Antibody substitutions against a bacterial GIY-YIG domain-containing protein

Target, a GIY-YIG domain-containing protein (residues unprefixed): MYYFYILRCSDSSLYCGMTSNLEKRVGEHNSNSSKGAKYLRSKKPVVLVYSETFPDIKTAMNRELQIKRWTKDKKEALIKGDVELLKKL

Starting antibody Fv (heavy H: and light L: chains, each numbered sequentially): VH: EVQLVQSGAEVKKPGASVKVSCKASGYSITIWISHWVRQAPGQGLEWIGYIIPSNGETTYRRKFQGRVTMTADTSTSTVYMELSSLRSEDTAVYYCARGLSGSPTTVTLDYWGQGTLVTVSS VL: DVQVTQSPSSLSASVGDRVTITCRSSQSLEYEILFDVLSWYLHKPGKAPQLLIFEASNRASGVPDRFSGSGSGTDFTLTISSLQPEDFATYYCQQGLPGSSTFGQGTKVEIK

Predicted structure:
Amino acid sequence: MYYFYILRCSDSSLYCGMTSNLEKRVGEHNSNSSKGAKYLRSKKPVVLVYSETFPDIKTAMNRELQIKRWTKDKKEALIKGDVELLKKL
Amino acid sequence: EVQLVQSGAEVKKPGASVKVSCKASGYSITIWISHWVRQAPGQGLEWIGYIIPSNGETTYRRKFQGRVTMTADTSTSTVYMELSSLRSEDTAVYYCARGLSGSPTTVTLDYWGQGTLVTVSS
Amino acid sequence: DVQVTQSPSSLSASVGDRVTITCRSSQSLEYEILFDVLSWYLHKPGKAPQLLIFEASNRASGVPDRFSGSGSGTDFTLTISSLQPEDFATYYCQQGLPGSSTFGQGTKVEIK
Repeated sequence: MYYFYILRCSDSSLYCGMTSNLEKRVGEHNSNSSKGAKYLRSKKPVVLVYSETFPDIKTAMNRELQIKRWTKDKKEALIKGDVELLKKL
Repeated sequence: EVQLVQSGAEVKKPGASVKVSCKASGYSITIWISHWVRQAPGQGLEWIGYIIPSNGETTYRRKFQGRVTMTADTSTSTVYMELSSLRSEDTAVYYCARGLSGSPTTVTLDYWGQGTLVTVSS
Repeated sequence: DVQVTQSPSSLSASVGDRVTITCRSSQSLEYEILFDVLSWYLHKPGKAPQLLIFEASNRASGVPDRFSGSGSGTDFTLTISSLQPEDFATYYCQQGLPGSSTFGQGTKVEIK
């Protein structure tokens, strides 16, 4: 299984990623190890606020690429599950 | 190994409340969403709502609004559902379940508890 | 609420038969042009429901390949290519759109 995910950073910004193991990846991003994303080192702690599950890596990668380009407001609507707002943005 | 273990069967009178527990193991309830579903005798499955254990946020199906309360204790990896003002039609098996997604945007339930029979009779 | 309706309500079949169950939604289940939020579950008396298919066509972990899902938008199908003794159960489709999920009324598959 593969996951597209969104993290809430300590500065309230959002970070999108993809992984095969959510719990491990969130732990890596919050650790002092070099396995976490470099961008997130100054933005810890991070909290998982959204994910989607896929059986194949290509679909998860395509979803990450799609959602990364969205405005913050559109990502926030997705996180909330606000389908009506998501349609307008 | 993901497991959801629920509290035992309960017999209640109309007007009472019931609180069902669901203890999770094999995953972190702070990463995943917890849902509740019930099945009345001779009926199909009925989704009740969810809780996001990491922050306590809940969403309930409209018919249960005002009578259901979901809570979580992350220190014990346990979620709870309390249903108040019980009626005979609330007699059902109540299930907790884990969402396939770590977010409430889509409801797909990949692991289920064993179920808790709640019987409401006078 | 978006409603889903299954057909048939029940059927009788023999081991080895191909079984087809349909699920129709009152509105499109396509979510963000990526997938349909439609799942199929198997439920036996005294046991917890089991996820079979998610996102219309993806088998859940450990589900045999005789189970397949198809369809998109409003019309969906669960197919069991060769019915086995352990497959006699009630099957539910479920729409999982945000905010309020609903299940179909169920399809009971009985041994002939």

All structures and binding effects here come from computation, not laboratory measurement.

1. H:Ser103→Met + L:Phe54→Leu replaces residues resting on the target's Tyr50 and Met1, respectively. Does this variant bind more tightly than the start? Prediction: no, less tightly. The model cannot place it confidently. Methionine may crowd Tyr50, but either substitution could be responsible.

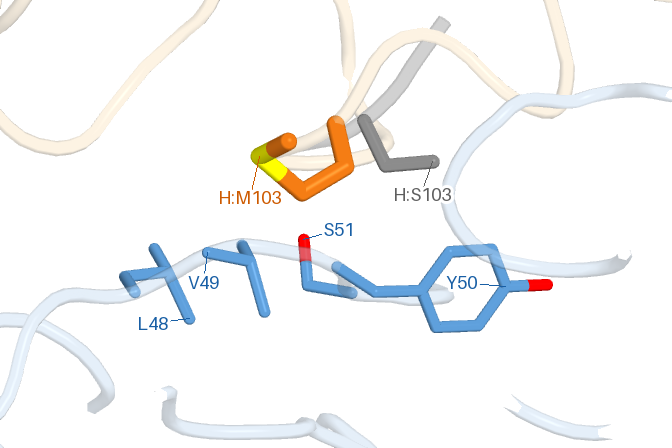
H:Ser103→Met near Tyr50, with the old side chain gray, the new one orange and target residues blue. These views use one predicted model apiece and draw its polar contacts as dashes; the text follows the consensus of the predictions, so the two can differ.

2. L:Tyr31→Leu + L:Ile33→Asp changes two CDR-L1 residues: the tyrosine touches Leu78, while the isoleucine has no stable partner. Is binding preserved, improved or reduced? Prediction: improved, making this the best design so far. L:Leu31 meets Leu78 and Leu86, and L:Asp33 hydrogen-bonds to Gln66. Elsewhere, L:Glu32 gains a salt bridge with Lys74 and H:Thr105 a hydrogen bond to Ile79's backbone, though packing at Gly81 and Met1 recedes. Leucine plausibly suits the nonpolar helical patch, but the polar contacts could also contribute.

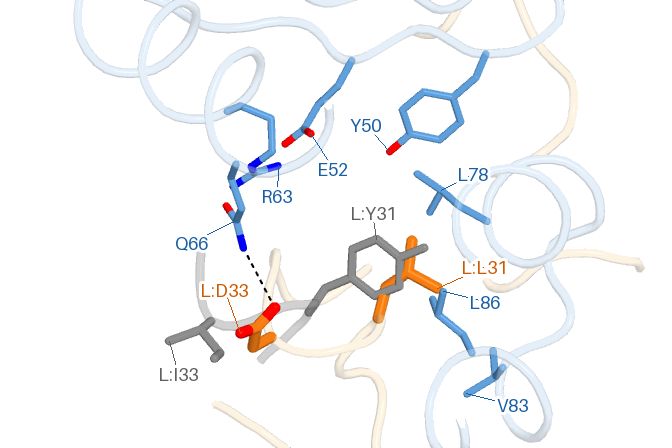
L:Tyr31→Leu + L:Ile33→Asp with Gln66, Leu78 and Leu86.

3. H:Ile31→Glu + L:Glu55→Val replaces an isoleucine lying against Glu23 and Val26, and a glutamate touching the like-charged Glu52. Is the pair affinity-enhancing, affinity-reducing or affinity-neutral? Prediction: strongly affinity-reducing. No reliable complex emerges. Placing a negative charge beside Glu23 may cost more than removing one beside Glu52 saves.

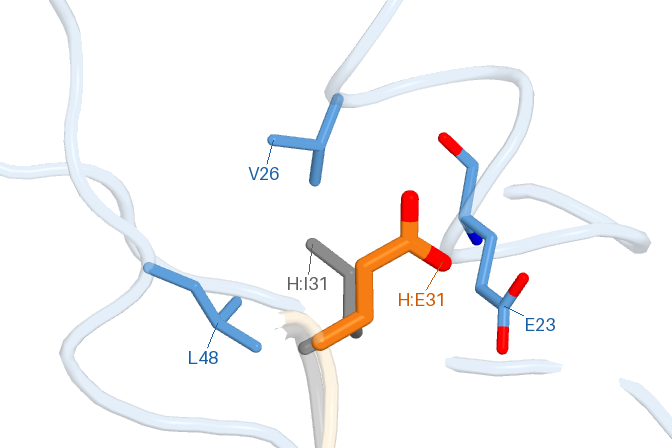
H:Ile31→Glu overlaid on the earlier pose, near Glu23 and Val26.

4. H:Ile31→Arg + H:Ser103→Tyr alters the same isoleucine and the serine on Tyr50. Will the target be bound less tightly? Prediction: yes, much less tightly. The binding geometry is uncertain. Arginine could complement Glu23's charge, but both new side chains may be too bulky.

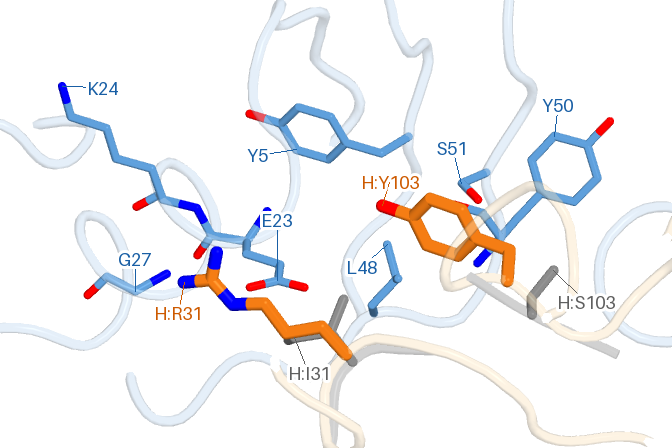
H:Ile31→Arg + H:Ser103→Tyr overlaid on the earlier pose, with Glu23 and Tyr50.

5. H:Tyr27→Asn + H:Ile31→Asn replaces a tyrosine grazing Glu23 and, again, the isoleucine against Glu23 and Val26. Should this pair be avoided? Prediction: yes, binding drops sharply. The model finds no convincing arrangement. Small, polar asparagine probably replaces isoleucine's packing poorly, and losing the tyrosine might unsettle CDR-H1.

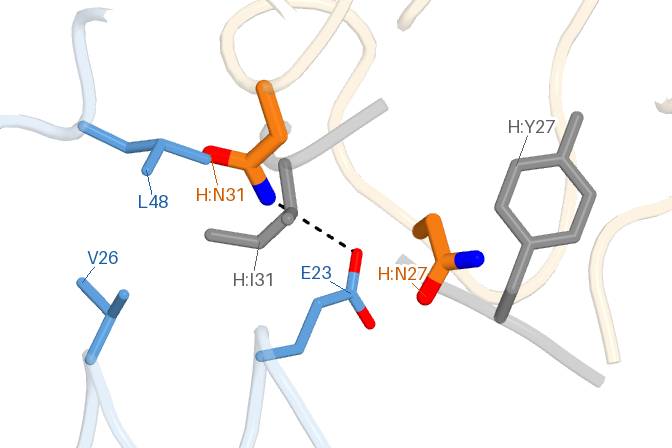
H:Tyr27→Asn + H:Ile31→Asn with Glu23, Val26 and Leu48.

6. H:Ile31→Phe + L:Glu32→Asp enlarges that isoleucine and shortens a glutamate that touches Trp70 and Leu86 and pairs with Lys74. Is binding impaired? Prediction: yes, severely. The new contacts cannot be assigned reliably. The ring may not fit, or aspartate may fall short of the lysine.

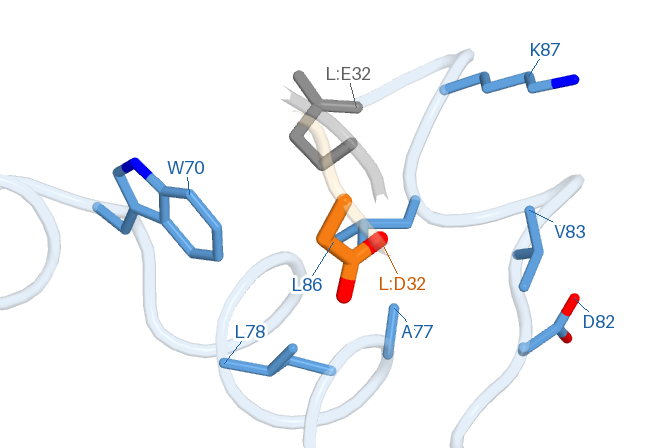
L:Glu32→Asp overlaid on the earlier pose, near Trp70 and Leu86.

7. L:Leu31→Val + L:Leu34→Ala + L:Phe54→Val trims three side chains. L:Leu31 touches Leu78 and Leu86; L:Leu34 nestles among Arg63, Ile67, Trp70 and Leu78, its backbone hydrogen-bonding to Arg63; framework L:Phe54 skims Met1, Thr53 and Pro55. Does the variant bind more tightly than the best design so far? Prediction: no, far less tightly. Its placement is unresolved, but lost hydrophobic contact with the helices is a likely cause.

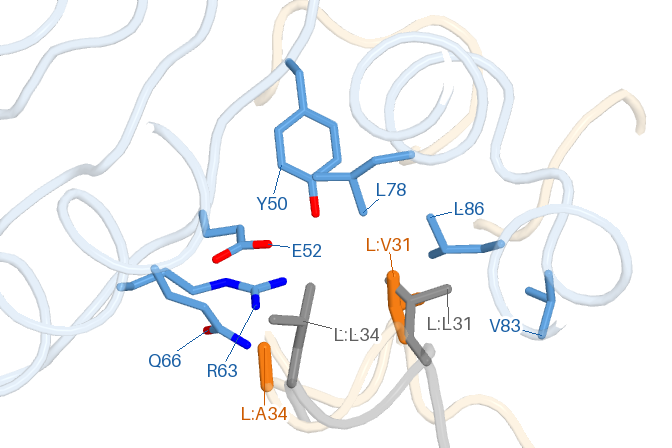
L:Leu31→Val + L:Leu34→Ala with Arg63, Leu78 and Leu86.

8. H:Ser101→Tyr + H:Ser103→Ile replaces two CDR-H3 serines, the first hydrogen-bonded to Ser51's backbone and side chain, the second against Tyr50. Is binding preserved, improved or reduced? Prediction: greatly reduced. No dependable structure results. Small residues may be what lets this loop lie close to the target strand.

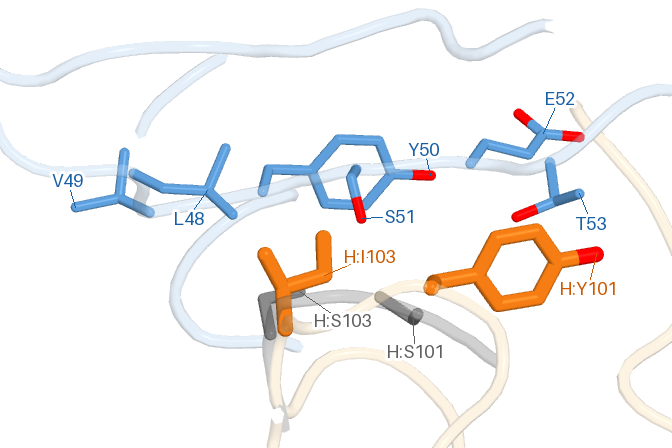
H:Ser101→Tyr + H:Ser103→Ile overlaid on the earlier pose, along Leu48 to Thr53.

9. H:Tyr27→Leu + L:Leu34→Ile + L:Ala60→Arg changes the leucine among Arg63, Ile67, Trp70 and Leu78, plus residues that brush Glu23 and Met1. Does this enhance affinity, reduce it or leave it alone? Prediction: it reduces affinity substantially. The antibody's position is uncertain. Isoleucine branches closer to the backbone and may fit poorly, although the other substitutions cannot be excluded.

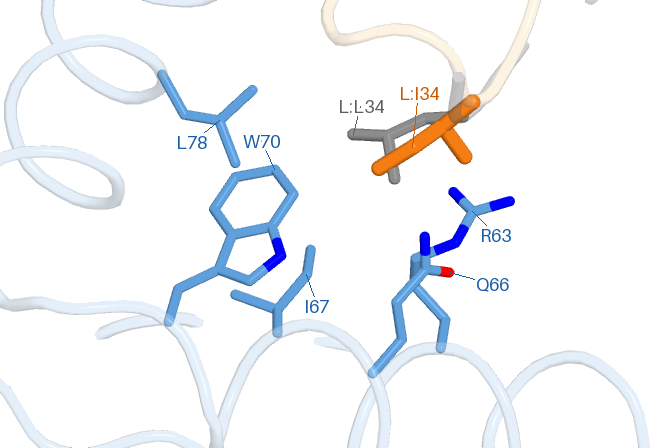
L:Leu34→Ile overlaid on the earlier pose, with Arg63, Ile67, Trp70 and Leu78.

10. H:Ser101→Ile + L:Glu32→Asp alters Ser51's hydrogen-bond partner and Lys74's salt-bridge partner. Will the target be held less tightly? Prediction: yes, far less tightly. The model settles on no trustworthy complex. Isoleucine lacks a hydroxyl and aspartate has less reach, so both polar links may suffer.

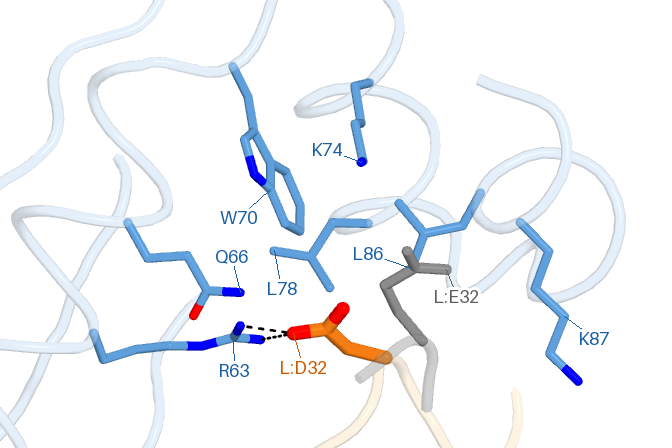
L:Glu32→Asp with Trp70, Lys74 and Leu86.

11. H:Ser103→Asp + L:Pro98→Ser replaces the serine against Tyr50 and a CDR-L3 proline against Gly81. Should these substitutions be avoided? Prediction: yes, binding falls steeply. The resulting contacts are unclear. Burying a charge beside Tyr50 could be costly, as could losing proline's rigidity.

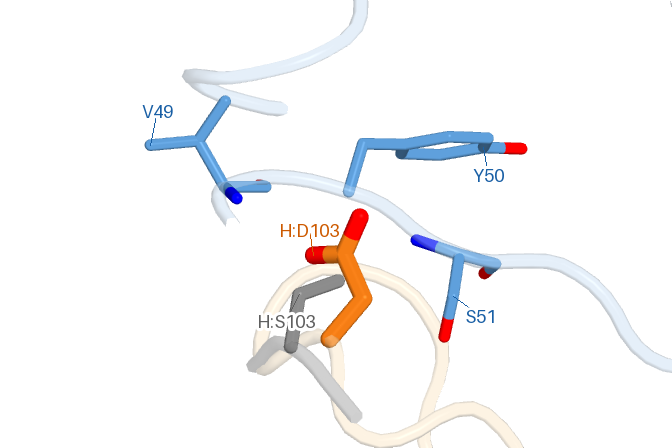
H:Ser103→Asp overlaid on the earlier pose, beside Val49, Tyr50 and Ser51.

12. H:Ser28→Thr + H:Ser54→Gln changes a serine whose backbone hydrogen-bonds to Glu23 and a CDR-H2 serine with no lasting contact. Is binding impaired? Prediction: not at all; it is enhanced, and this becomes the best design so far. H:Thr28 keeps the backbone bond and adds a side-chain bond to Glu23, while the longer H:Gln54 reaches Val47. Either addition could explain the gain.

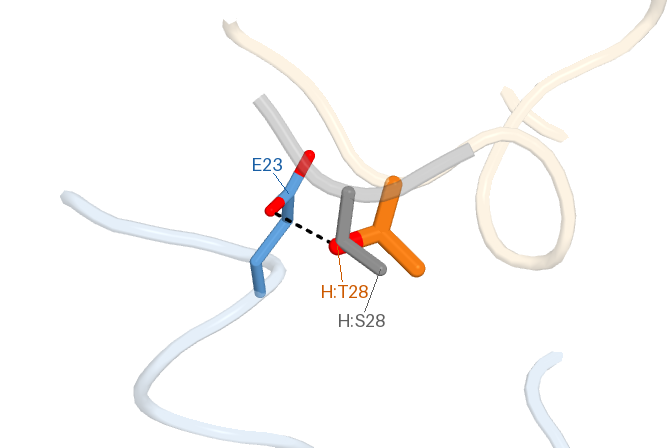
H:Ser28→Thr beside Glu23.

13. H:Ile31→Leu + H:Gly102→Leu + L:Asp33→Ile spans three loops. H:Ile31 currently touches Leu22, Glu23 and Val26; the glycine's backbone hydrogen-bonds to Ser51, and the aspartate bonds to Gln66. Does this variant bind more tightly? Prediction: yes, much more tightly, and all three substitutions carry forward. H:Leu102 lies along Leu48, Val49, Tyr50 and Ser51, adding a backbone-to-backbone hydrogen bond with Ser51. H:Leu31 meets Glu23 and Leu48, while the restored L:Ile33 touches Trp70 and Leu86 and bonds through its backbone to Arg63. H:Ser101 gains contact with Glu52 and hydrogen bonds to Thr53, although H:Trp32 loses its bond to Glu23 and H:Thr105 releases Tyr50 and Leu78. Covering the largely nonpolar strand with leucine is an appealing explanation, but its contribution is not isolated.

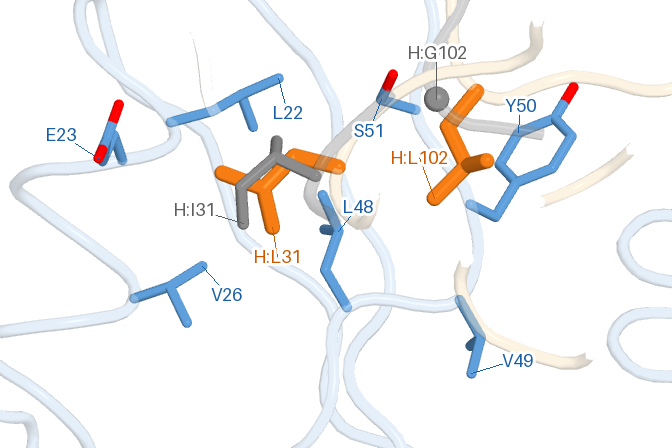
H:Ile31→Leu + H:Gly102→Leu with Glu23 and Leu48 to Ser51.

14. H:Leu100→His + L:Phe35→Tyr replaces a leucine touching and backbone-bonded to Thr53, and a ring against the target's Phe54 and Arg63. Is binding preserved, improved or reduced? Prediction: reduced. Histidine retains the Thr53 contacts, but tyrosine keeps only Phe54. H:Ser101 loses its bond to Thr53's backbone, while H:Gln54 gains one to Leu48's. Added polarity may suit these packing sites poorly.

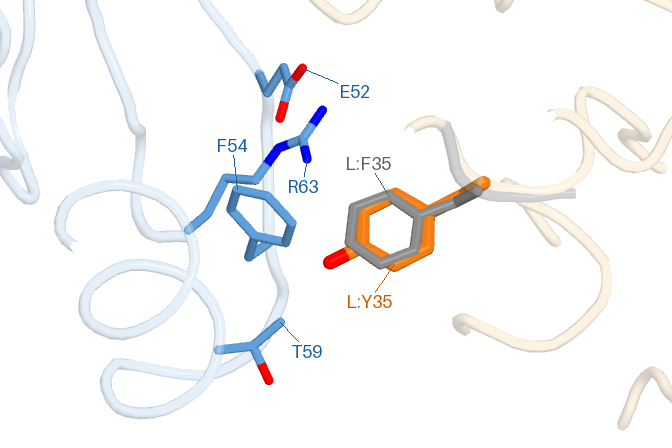
L:Phe35→Tyr with the target's Phe54 and Arg63.

15. H:Leu100→Pro + L:Phe35→Ile revisits those partners of Thr53, Phe54 and Arg63. Is the pair affinity-enhancing, affinity-reducing or affinity-neutral? Prediction: strongly affinity-reducing. Proline keeps the backbone bond to Thr53 but loses the packing, and isoleucine makes no consistent contact. Both side chains probably lack the necessary reach.

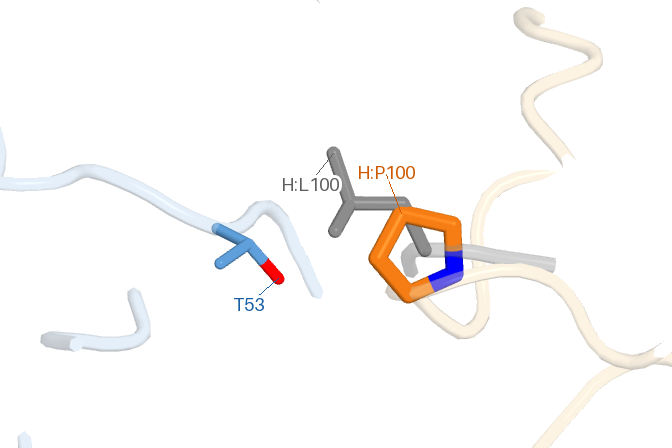
H:Leu100→Pro beside Thr53.

16. H:Leu102→Ser + L:Leu31→Tyr + L:Phe35→Gly replaces the leucine covering Leu48 to Ser51, a leucine now only grazing Val83 and Lys87, and the ring on Phe54 and Arg63. Will the target be bound less tightly? Prediction: yes, much less tightly. Serine hydrogen-bonds to Ser51 and touches Leu48, but gives up Val49 and Tyr50. Tyrosine leans on Val83 and Lys87, and glycine finds no steady partner. H:Ser101 trades Glu52 and Thr53 for Ser51, while H:Trp32 and H:Thr105 regain hydrogen bonds. The lost packing apparently outweighs these gains.

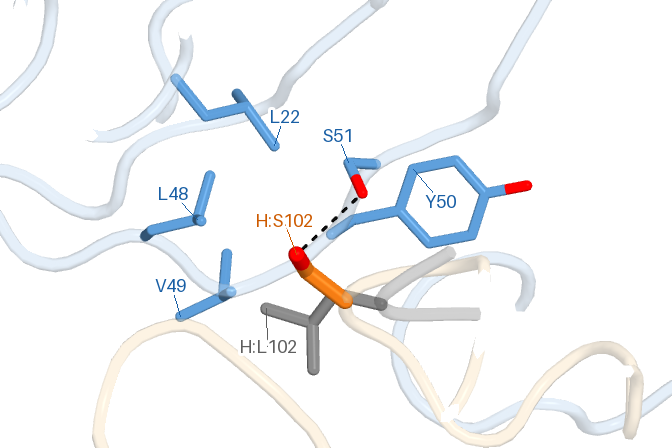
H:Leu102→Ser with Leu22 and Leu48 to Ser51.

The best design overall comes from step 13 and is predicted to bind far better than the start. It carries H:Ser28→Thr + H:Ile31→Leu + H:Ser54→Gln + H:Gly102→Leu + L:Tyr31→Leu.

Final sequence: VH: EVQLVQSGAEVKKPGASVKVSCKASGYTITLWISHWVRQAPGQGLEWIGYIIPQNGETTYRRKFQGRVTMTADTSTSTVYMELSSLRSEDTAVYYCARGLSLSPTTVTLDYWGQGTLVTVSS VL: DVQVTQSPSSLSASVGDRVTITCRSSQSLELEILFDVLSWYLHKPGKAPQLLIFEASNRASGVPDRFSGSGSGTDFTLTISSLQPEDFATYYCQQGLPGSSTFGQGTKVEIK

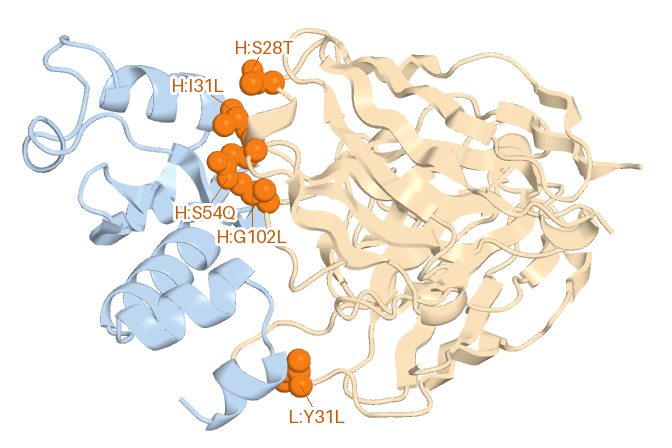
The final complex, with the target pale blue, the binder pale orange and side chains that differ from the start as orange spheres.

Because substitutions always come in groups here, preferences at individual positions are inferences. The predictions favor a CDR-H3 that follows the Leu48 to Thr53 strand, with leucines at H:100 and H:102 for packing and small, hydrogen-bonding serines at H:101 and H:103. Around Leu22 and Glu23, they favor a hydroxyl at H:28, a medium aliphatic side chain at H:31 and the retained H:Trp32, with H:Gln54 reaching to Val47.

On the light chain, they favor phenylalanine at L:35 against Phe54 and Arg63, and accommodate isoleucine at L:33 against Trp70 and Leu86. L:Leu31, L:Glu32 and L:Leu34 also look worth keeping, although they are not prominent final contacts. The predictions argue against charged, polar or aromatic residues at H:31, bulk at H:101 or H:103, charge at H:103, and trimming the hydrophobic side chains that cover the strand and helices.